# Minibinder variants against bis(5'-adenosyl)-triphosphatase

The target is bis(5'-adenosyl)-triphosphatase from Sordariomycetes.

Target sequence: MSSEATKKIKFGPFEVTSQVFLTTPHSFALVNLKPLLPGHVLVCPSRPHLRLTDLSPPEVTDLFTTVQRVQRMLARHYFPGSPSPTAPAPAATGGEGGKQAPAAGHGGGGGGGGGDDDDDDITLAGSFNIALQDGPEAGQTVSHVHVHIIPRIRGLSSKPGDAPGDELYERMADERGNVGGALWDRQLGRRPEPGGRFDRIEDSQRGARSMAEMEAEAEVYRGVLREMEAEGGR

Starting binder: MDDNIVEIPVIHPNGAEVVVERRPDGTYNVGIVDKLNDAAAFPVEAEELGDADLMDDRQLARAAVAYLQREFPEYGIVPDESR

Backbone model:
């Protein structure tokens, strides 16, 4: 019906309806204009709360349950799971009972060892950064609570073993700790430079994406979510 | 297409850029993105940008900045006159 398909969704004052790939009773998830890494998305409460402490307990619960759903969807899409599990392979949310990891078999946890590397939780095939800047002093630009979800894909966007620090963390720390001086002065020696590689991550390699590219990405994620629901909900 | 996207830096505490895309349907997708890629974009009619169909890329970028200053002053966007 048109009310759900045409309901306007706003992130702060901005209408982002066509970027949204998931809605719940109190939350929505959307693709980014200029993701830091592949799969970088946002999850927001539907009401434009300015601060995390403004959310009611049901809103907090729905927000972070939605974060978990998005993490599973992104893992299914981006993370290499077991090599080519058969179609009914137990995805992380394949059954019912999202309370505990859906272990294969009944009390199968007893035998344990054999299931760890082959377990049903596909989020274990990679990692995520989950971040929230709560308020303008922490670098919140759009005045609406939003949770960043950033996949760290093994072999692609994970931290290299020989690299000294993680440029994403350095950028996040710089923005939070130095908001008043965020108009970055590139004159080294007069200010602490926590990372030194900050400009290289953000700079010339990535342009903003067109609305068409964002809509296409949102449709991909909607498709993955539909597949997950069909497998788990039957 | 990608060639239809114009980005222009602005003065903002979080190191932001304004982005504007010329869309085939005659509207313009206007947005702001900061260094952490905290970003939003939305469609704007050509008339709201001051007859954007007649603008080159530099004019369009400045019109998008002016639009955001006028319509969303709470974001504190300051044009970067060095560009």
């Amino acid at each position: 019906m048109s009310s759900e398909a045409t309901k306007k969704i706003k992130f702060g004052p901005f209408e982002v309806t066509s970027q949204v790939f998931l809605t719940t009773p109190h939350s929505f998830a959307l693709v980014n204009l200029k993701p830091l890494l592949p799969g970088h998305v946002l999850v927001c409460p539907s009401r434009p709360h300015l601060r995390l402490t403004d959310l009611s307990p049901p809103e907090v619960t729905d927000l972070f349950t939605t974060v978990q759903r998005v993490q599973r969807m992104l893992a299914r899409h981006y993370f290499p799971g077991s090599p080519s599990p058969t179609a009914p392979a137990p995805a992380a949310t394949g059954g019912e009972g999202g309370k505990q990891a859906p272990a294969a078999g009944h009390g199968g946890g007893g035998g344990g060892g054999g299931g760890d590397d082959d377990d049903d939780d596909i989020t274990l095939a990679g990692s995520f950064n989950i971040a929230l800047q709560d308020g303008p002093e922490a670098g919140q630009t759009v005045s609406h609570v939003h949770v960043h979800i950033i996949p760290r894909i093994r072999g692609l966007s994970s931290k290299p073993g020989d690299a000294p620090g993680d440029e994403l963390y350095e950028r996040m720390a710089d923005e939070r700790g130095n908001v008043g001086g965020a108009l970055w002065d590139r004159q080294l020696g007069r200010r602490p430079e926590p990372g030194g590689r900050f400009d290289r991550i953000e700079d010339s390699q990535r342009g903003a994406r067109s609305m068409a590219e964002m809509e296409a990405e949102a449709e991909v994620y909607r498709g993955v979510l539909r597949e997950m629901e069909a497998e788990g909900g039957r | 297409m990608d060639d239809n996207i114009v980005e222009i830096p602005v003065i903002h505490p979080n190191g932001a850029e304004v982005v504007v895309e010329r869309r085939p349907d005659g509207t313009y997708n206007v947005g702001i993105v900061d260094k952490l890629n905290d970003a939003a974009a939305f469609p704007v009619e050509a008339e709201e940008l001051g007859d954007a169909d007649l603008m080159d890329d530099r004019q369009l970028a400045r019109a998008a900045v002016a639009y955001l200053q006028r319509e969303f002053p709470e974001y504190g966007i300051v044009p970067d006159e060095s560009r």

Every structure and outcome here is a computed prediction, not a laboratory measurement.

1. Judged against the starting binder, Val33Arg with Asp34Tyr confers greatly diminished predicted binding. In the binder's third strand, Val33 rests against target Lys34, and Asp34 hydrogen-bonds to target Thr141. The variant cannot be placed reliably. Added bulk, or a positive charge beside the lysine, may be responsible.

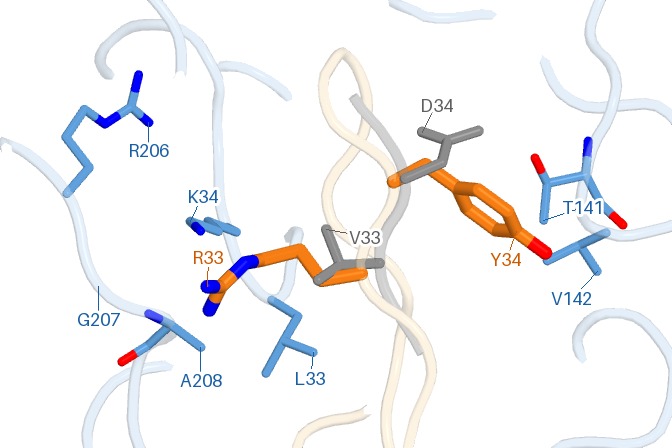
Val33Arg and Asp34Tyr overlaid on the earlier pose near target Lys34 and Thr141, with old side chains gray, new ones orange and target residues blue. In every panel, a dashed line is a polar contact in that particular model; the discussion ignores those that don't recur across predictions.

2. Asn29Ser and Asp34Gly are evaluated together, and the result is a far tighter predicted binder that becomes the incumbent. The smaller residues only graze their respective target partners, Met211 and Thr141. Binder Asn14 trades hydrogen bonds to target Gly139 and Thr141 for bonding to the Gln140 backbone, while binder Leu36 and Asn37 reach target Arg171 and Asn32. Trimming may let the binder settle better, though neither mutation is isolated.

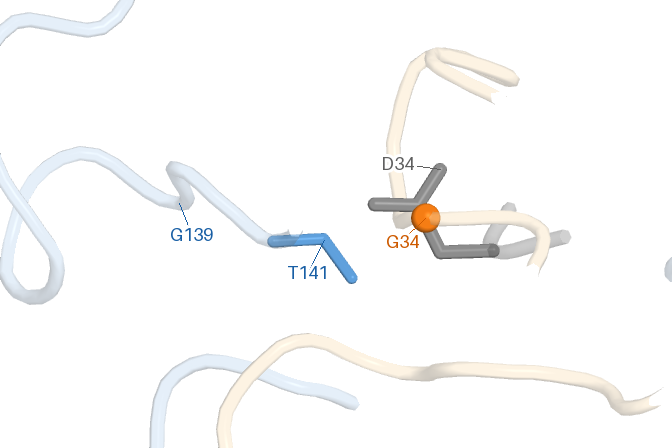
Asp34Gly beside target Gly139 and Thr141.

3. Leu36Pro with Tyr75Lys is predicted to render the binder far less sticky. Binder Leu36 lies against target Gln133, Arg171 and Met172, while binder Tyr75 covers target Pro13 and Phe14. No dependable pose emerges, perhaps because these loops lose nonpolar packing or proline constrains the backbone.

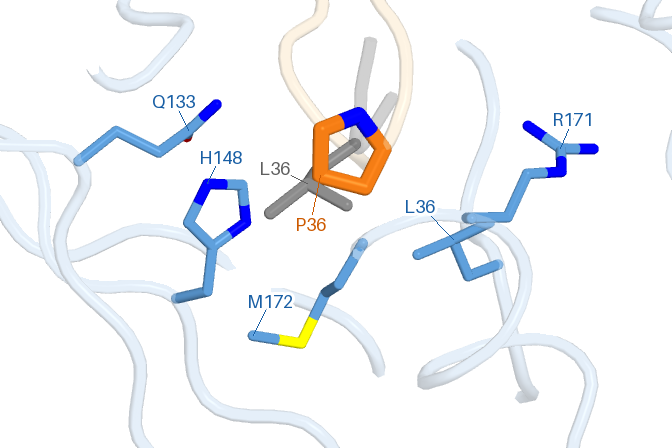
Leu36Pro overlaid on the earlier pose near target Gln133, Arg171 and Met172.

4. Against the incumbent, Asn37Asp with Pro43Lys confers much weaker modelled binding. Binder Asn37 hydrogen-bonds to target Asn32, Arg171 and the Lys34 backbone. Aspartate keeps only the packing against target Leu36, and the binder shifts. Losing the amide donor is a plausible cause. Binder position 43, previously just brushing target Glu15, now has no lasting partner.

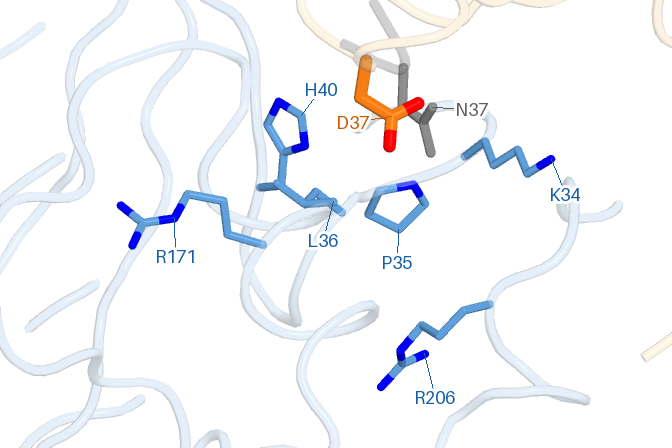
Asn37Asp among target Lys34, Leu36 and Arg171.

5. Val33Thr is evaluated alone and gives a looser predicted binder than the incumbent. Both side chains lie against target Leu33 and Lys34, so a hydroxyl may suit this carbon-rich contact less well than a methyl. Binder Asp38 gains side-chain bonding to target Thr141 but leaves His148, and binder Asn37 loses its bond to target Arg171.

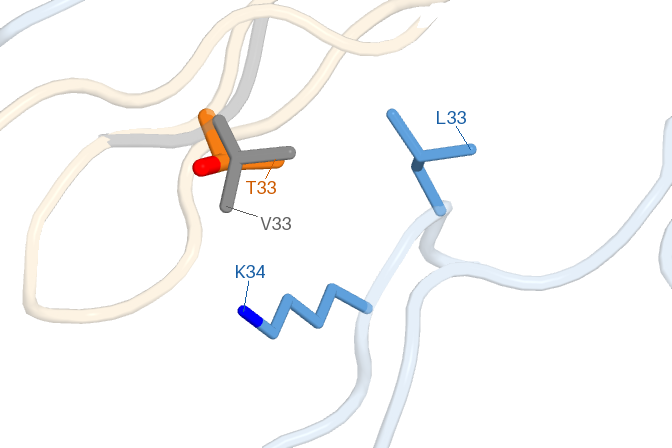
Val33Thr against target Leu33 and Lys34.

6. Gly15Ile renders the binder stickier in the prediction and is carried forward. The loop glycine has no consistent partner, whereas isoleucine reaches target Thr141, which also gains a hydrogen bond from binder Asp38. Covering the threonine apparently outweighs losing the contacts that binder Leu36 and Asn37 make with target Arg171.

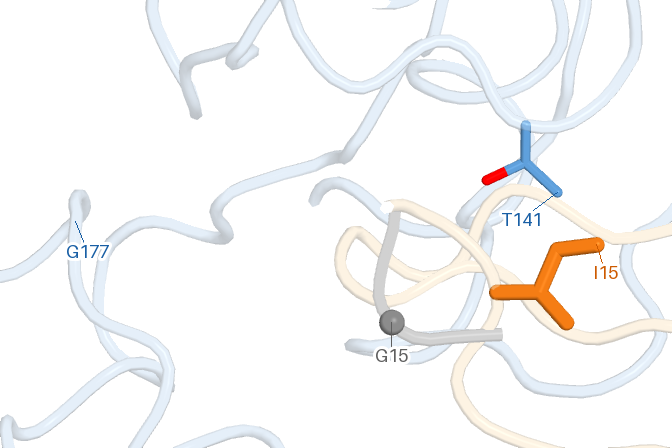
Gly15Ile near target Thr141 and Gly177.

7. Judged against the new incumbent, Asp38Leu with Phe42Ala confers sharply reduced predicted binding. In the binder's fourth strand, Asp38 hydrogen-bonds to target Thr141 and His146, and Phe42 meets target Phe14. Leucine cannot form those bonds and alanine lacks the ring; either loss could explain why no reliable pose is found.

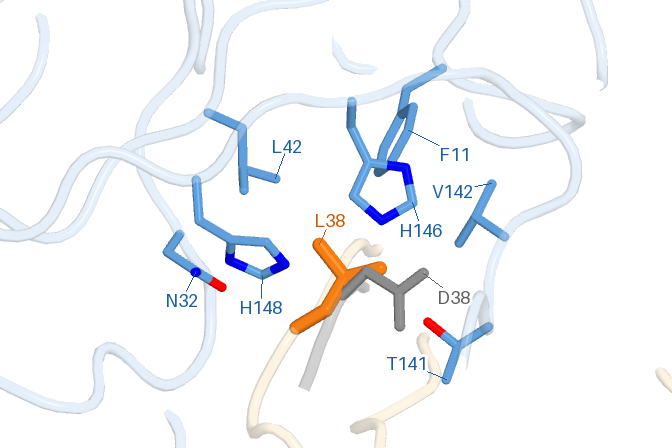
Asp38Leu among target Thr141, His146 and His148.

8. The pair under evaluation is Ala40Phe and Phe42Pro, and the modelled binder is much looser than the incumbent. Binder Phe40 adds target Val142 to existing contacts with Phe11 and Phe14, and binder Pro42 still touches Phe14. However, binder Arg23 loses its salt bridge to target Glu215, and binder Asn37 and Asp38 lose hydrogen bonds. Proline may distort the fourth strand, but its effect is not isolated.

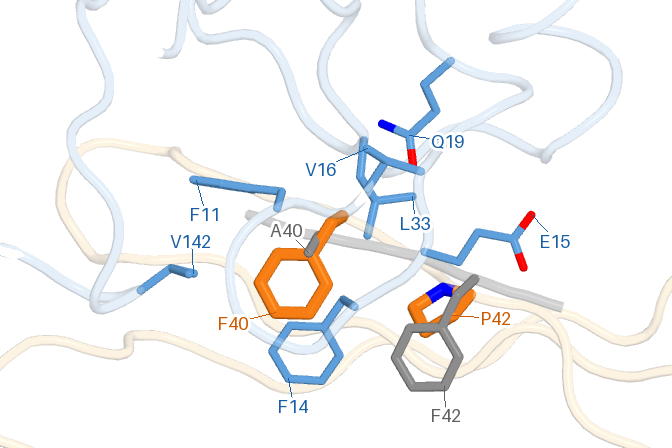
Ala40Phe and Phe42Pro near target Phe11, Phe14 and Val142.

9. Phe42Ile with Phe72Tyr is expected to make the binder far less sticky. Binder Ile42 keeps target Phe14 and adds Glu15, while binder Tyr72 keeps target Pro13 but loses Phe14. The backbone of binder Ala41 no longer bonds to target Gln19, suggesting a poorer fit along the fourth strand.

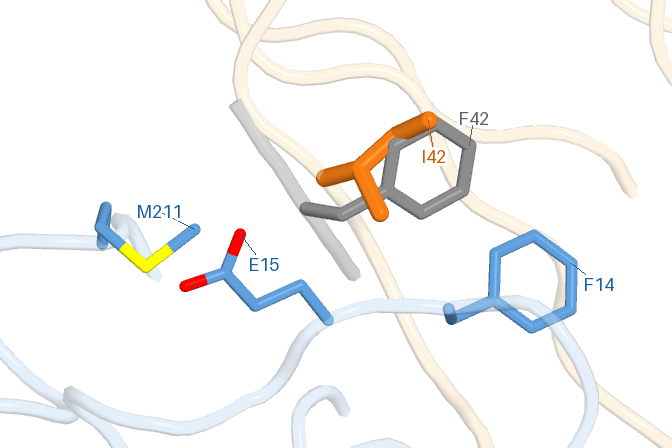
Phe42Ile beside target Phe14 and Glu15.

10. Relative to the incumbent, Phe42Tyr alone confers greatly diminished predicted binding. Like isoleucine, tyrosine keeps target Phe14 and adds Glu15, and binder Ala41 again loses target Gln19. Since an added hydroxyl is enough, this site seems closely fitted to phenylalanine.

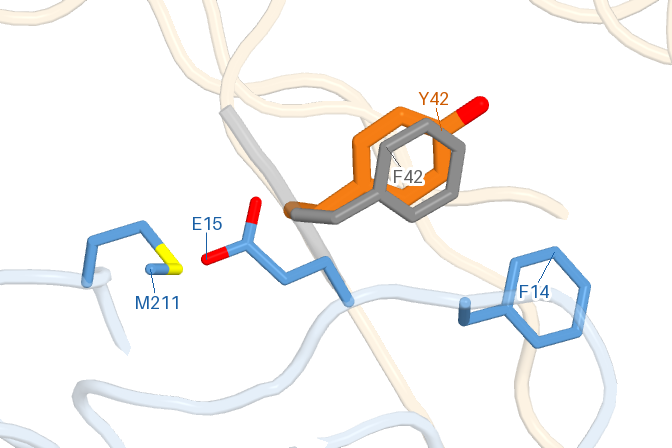
Phe42Tyr beside target Phe14 and Glu15.

11. Glu7Phe and Gly34Gln are evaluated together, yielding a far looser predicted binder. Binder Glu7, in the first strand, forms a salt bridge with target Lys34 and bonds to the Ala208 backbone. A phenyl ring can do neither, and glutamine may crowd target Thr141, which glycine only skims. Without a trustworthy pose, both explanations remain tentative.

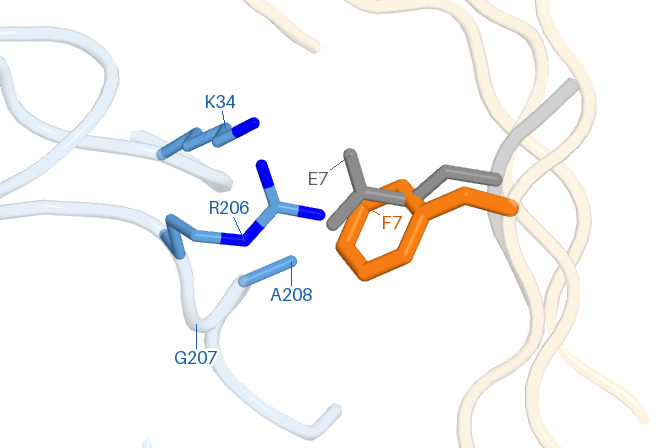
Glu7Phe near target Lys34 and Ala208.

12. Ile32Leu with Lys35Arg leaves the modelled binder about as sticky, and the incumbent stays. Binder Leu32 preserves packing against target Phe14. Binder Arg35 bonds to the backbone of target Ala138, whereas lysine merely brushes Thr141. The pose moves and binder Ile15 loses Thr141, so gains and losses may cancel.

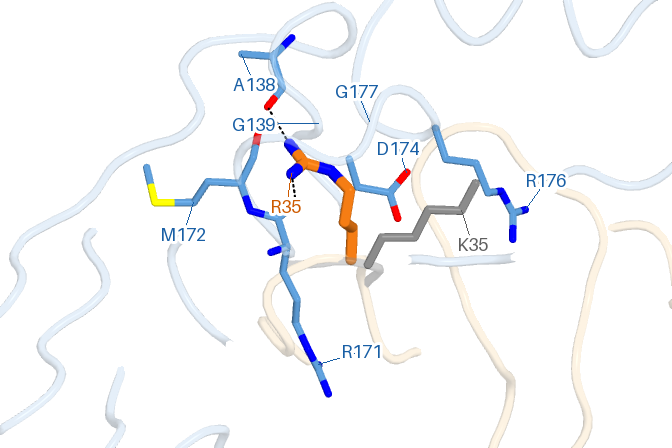
Lys35Arg near target Ala138, with the old binder overlaid on the new pose.

13. Judged against the incumbent, Glu7Gln with Asp38Glu confers much poorer predicted binding. Binder Gln7 keeps the bond to target Ala208 but loses the Lys34 salt bridge. Binder Glu38 loses target His146 and the Thr141 backbone bond. Charge may matter at the first position and length at the second, though their contributions are not separated.

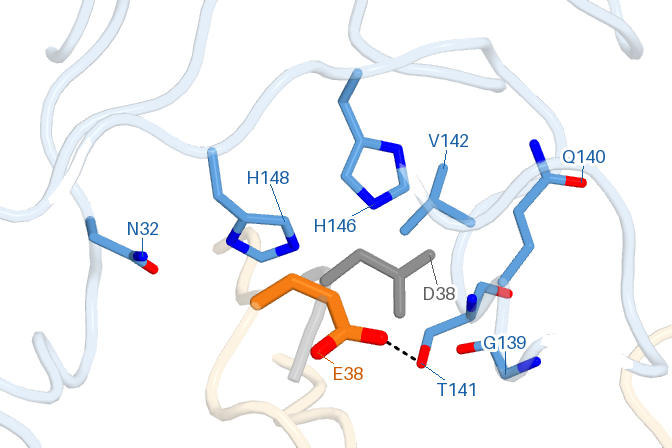
Asp38Glu among target Thr141, His146 and His148.

14. With Ile15Thr and Glu17Trp under evaluation, the binder is predicted to be looser than the incumbent. Binder Thr15 scarcely reaches target Thr141, and binder Trp17, in the second strand, replaces a salt bridge to target Lys34 with a glancing contact. Either loss could account for the decline.

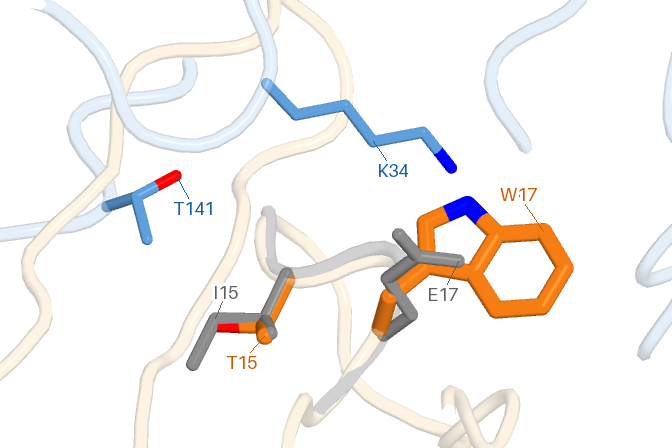
Ile15Thr and Glu17Trp near target Thr141 and Lys34, with the old binder overlaid on the new pose.

15. Phe72Tyr with Tyr75Leu makes little difference to predicted stickiness and is not retained. Binder Tyr72 preserves packing against target Pro13 and Phe14. Binder Leu75 gives up target Pro13 and the Ser143 backbone bond, and hardly meets Phe14. Those contacts may be dispensable, or Tyr72 may compensate.

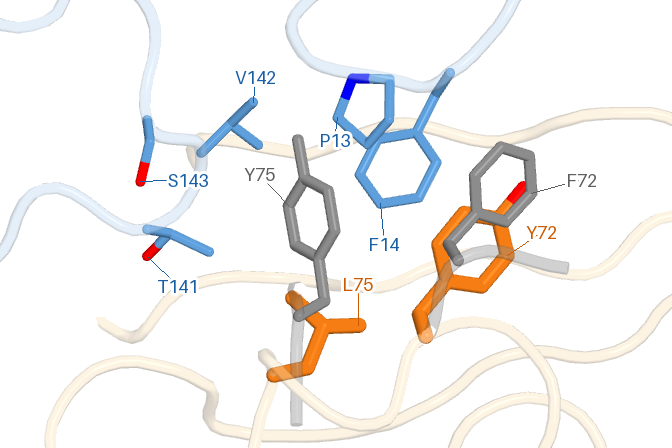
Phe72Tyr and Tyr75Leu near target Pro13, Phe14 and Ser143.

16. Judged against the incumbent, Ala40Phe with Phe72Tyr confers improved predicted binding, and both are kept. Binder Phe40 extends beyond target Phe11 and Phe14 to Val16 and Val142, while binder Tyr72 keeps the same partners. Binder Ala39 gains backbone pairing with target Leu33, although binder Val33 loses contact there. Filling the hydrophobic patch probably helps, which would implicate proline in variant 8, but Ala40Phe is never tested alone.

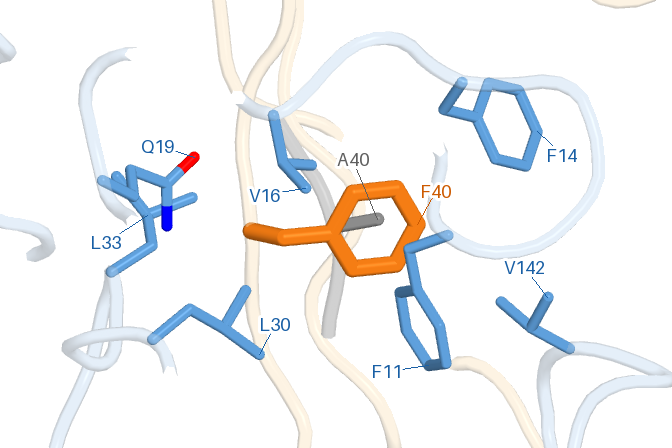
Ala40Phe among target Phe11, Phe14, Val16 and Val142.

Variant 16 is the best overall, with far better predicted binding than the start. It carries Gly15Ile, Asn29Ser, Asp34Gly, Ala40Phe and Phe72Tyr.

Final binder: MDDNIVEIPVIHPNIAEVVVERRPDGTYSVGIVGKLNDAFAFPVEAEELGDADLMDDRQLARAAVAYLQREYPEYGIVPDESR

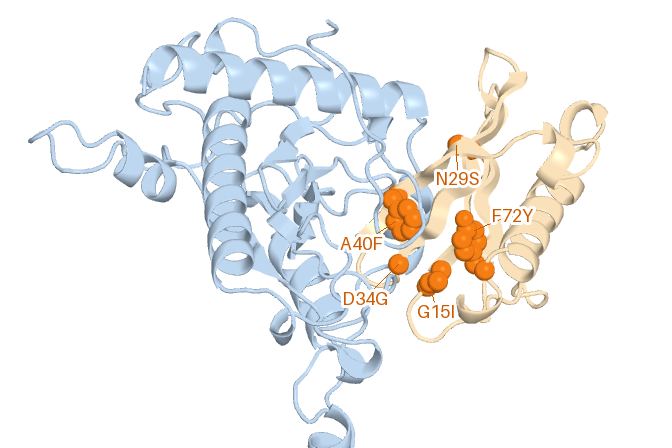
The final complex, with the target pale blue, the binder pale orange and side chains that differ from the start as orange spheres.

The predictions favor a binder whose fourth strand combines nonpolar packing with precise hydrogen bonding. Binder Phe40 and Phe42 cover the patch around target Phe14, supported by an aliphatic residue at 32 and an aromatic one at 72. Binder Asn37 offers an amide to the target Lys34 backbone, and binder Asp38 offers a short acid to target Thr141 and His146. Around target Lys34, the preferred binder residues are glutamates at 7 and 17 and valine at 33. Near target Thr141, they are isoleucine at 15 and glycine at 34, the latter introduced alongside serine at 29.

The clearest binder substitutions to avoid, each tested alone, are tyrosine at 42 and threonine at 33. Paired mutations also argue, less directly, against proline at 36 or 42, bulky residues at 34, replacing Asn37 or Asp38, and removing the acids that flank target Lys34.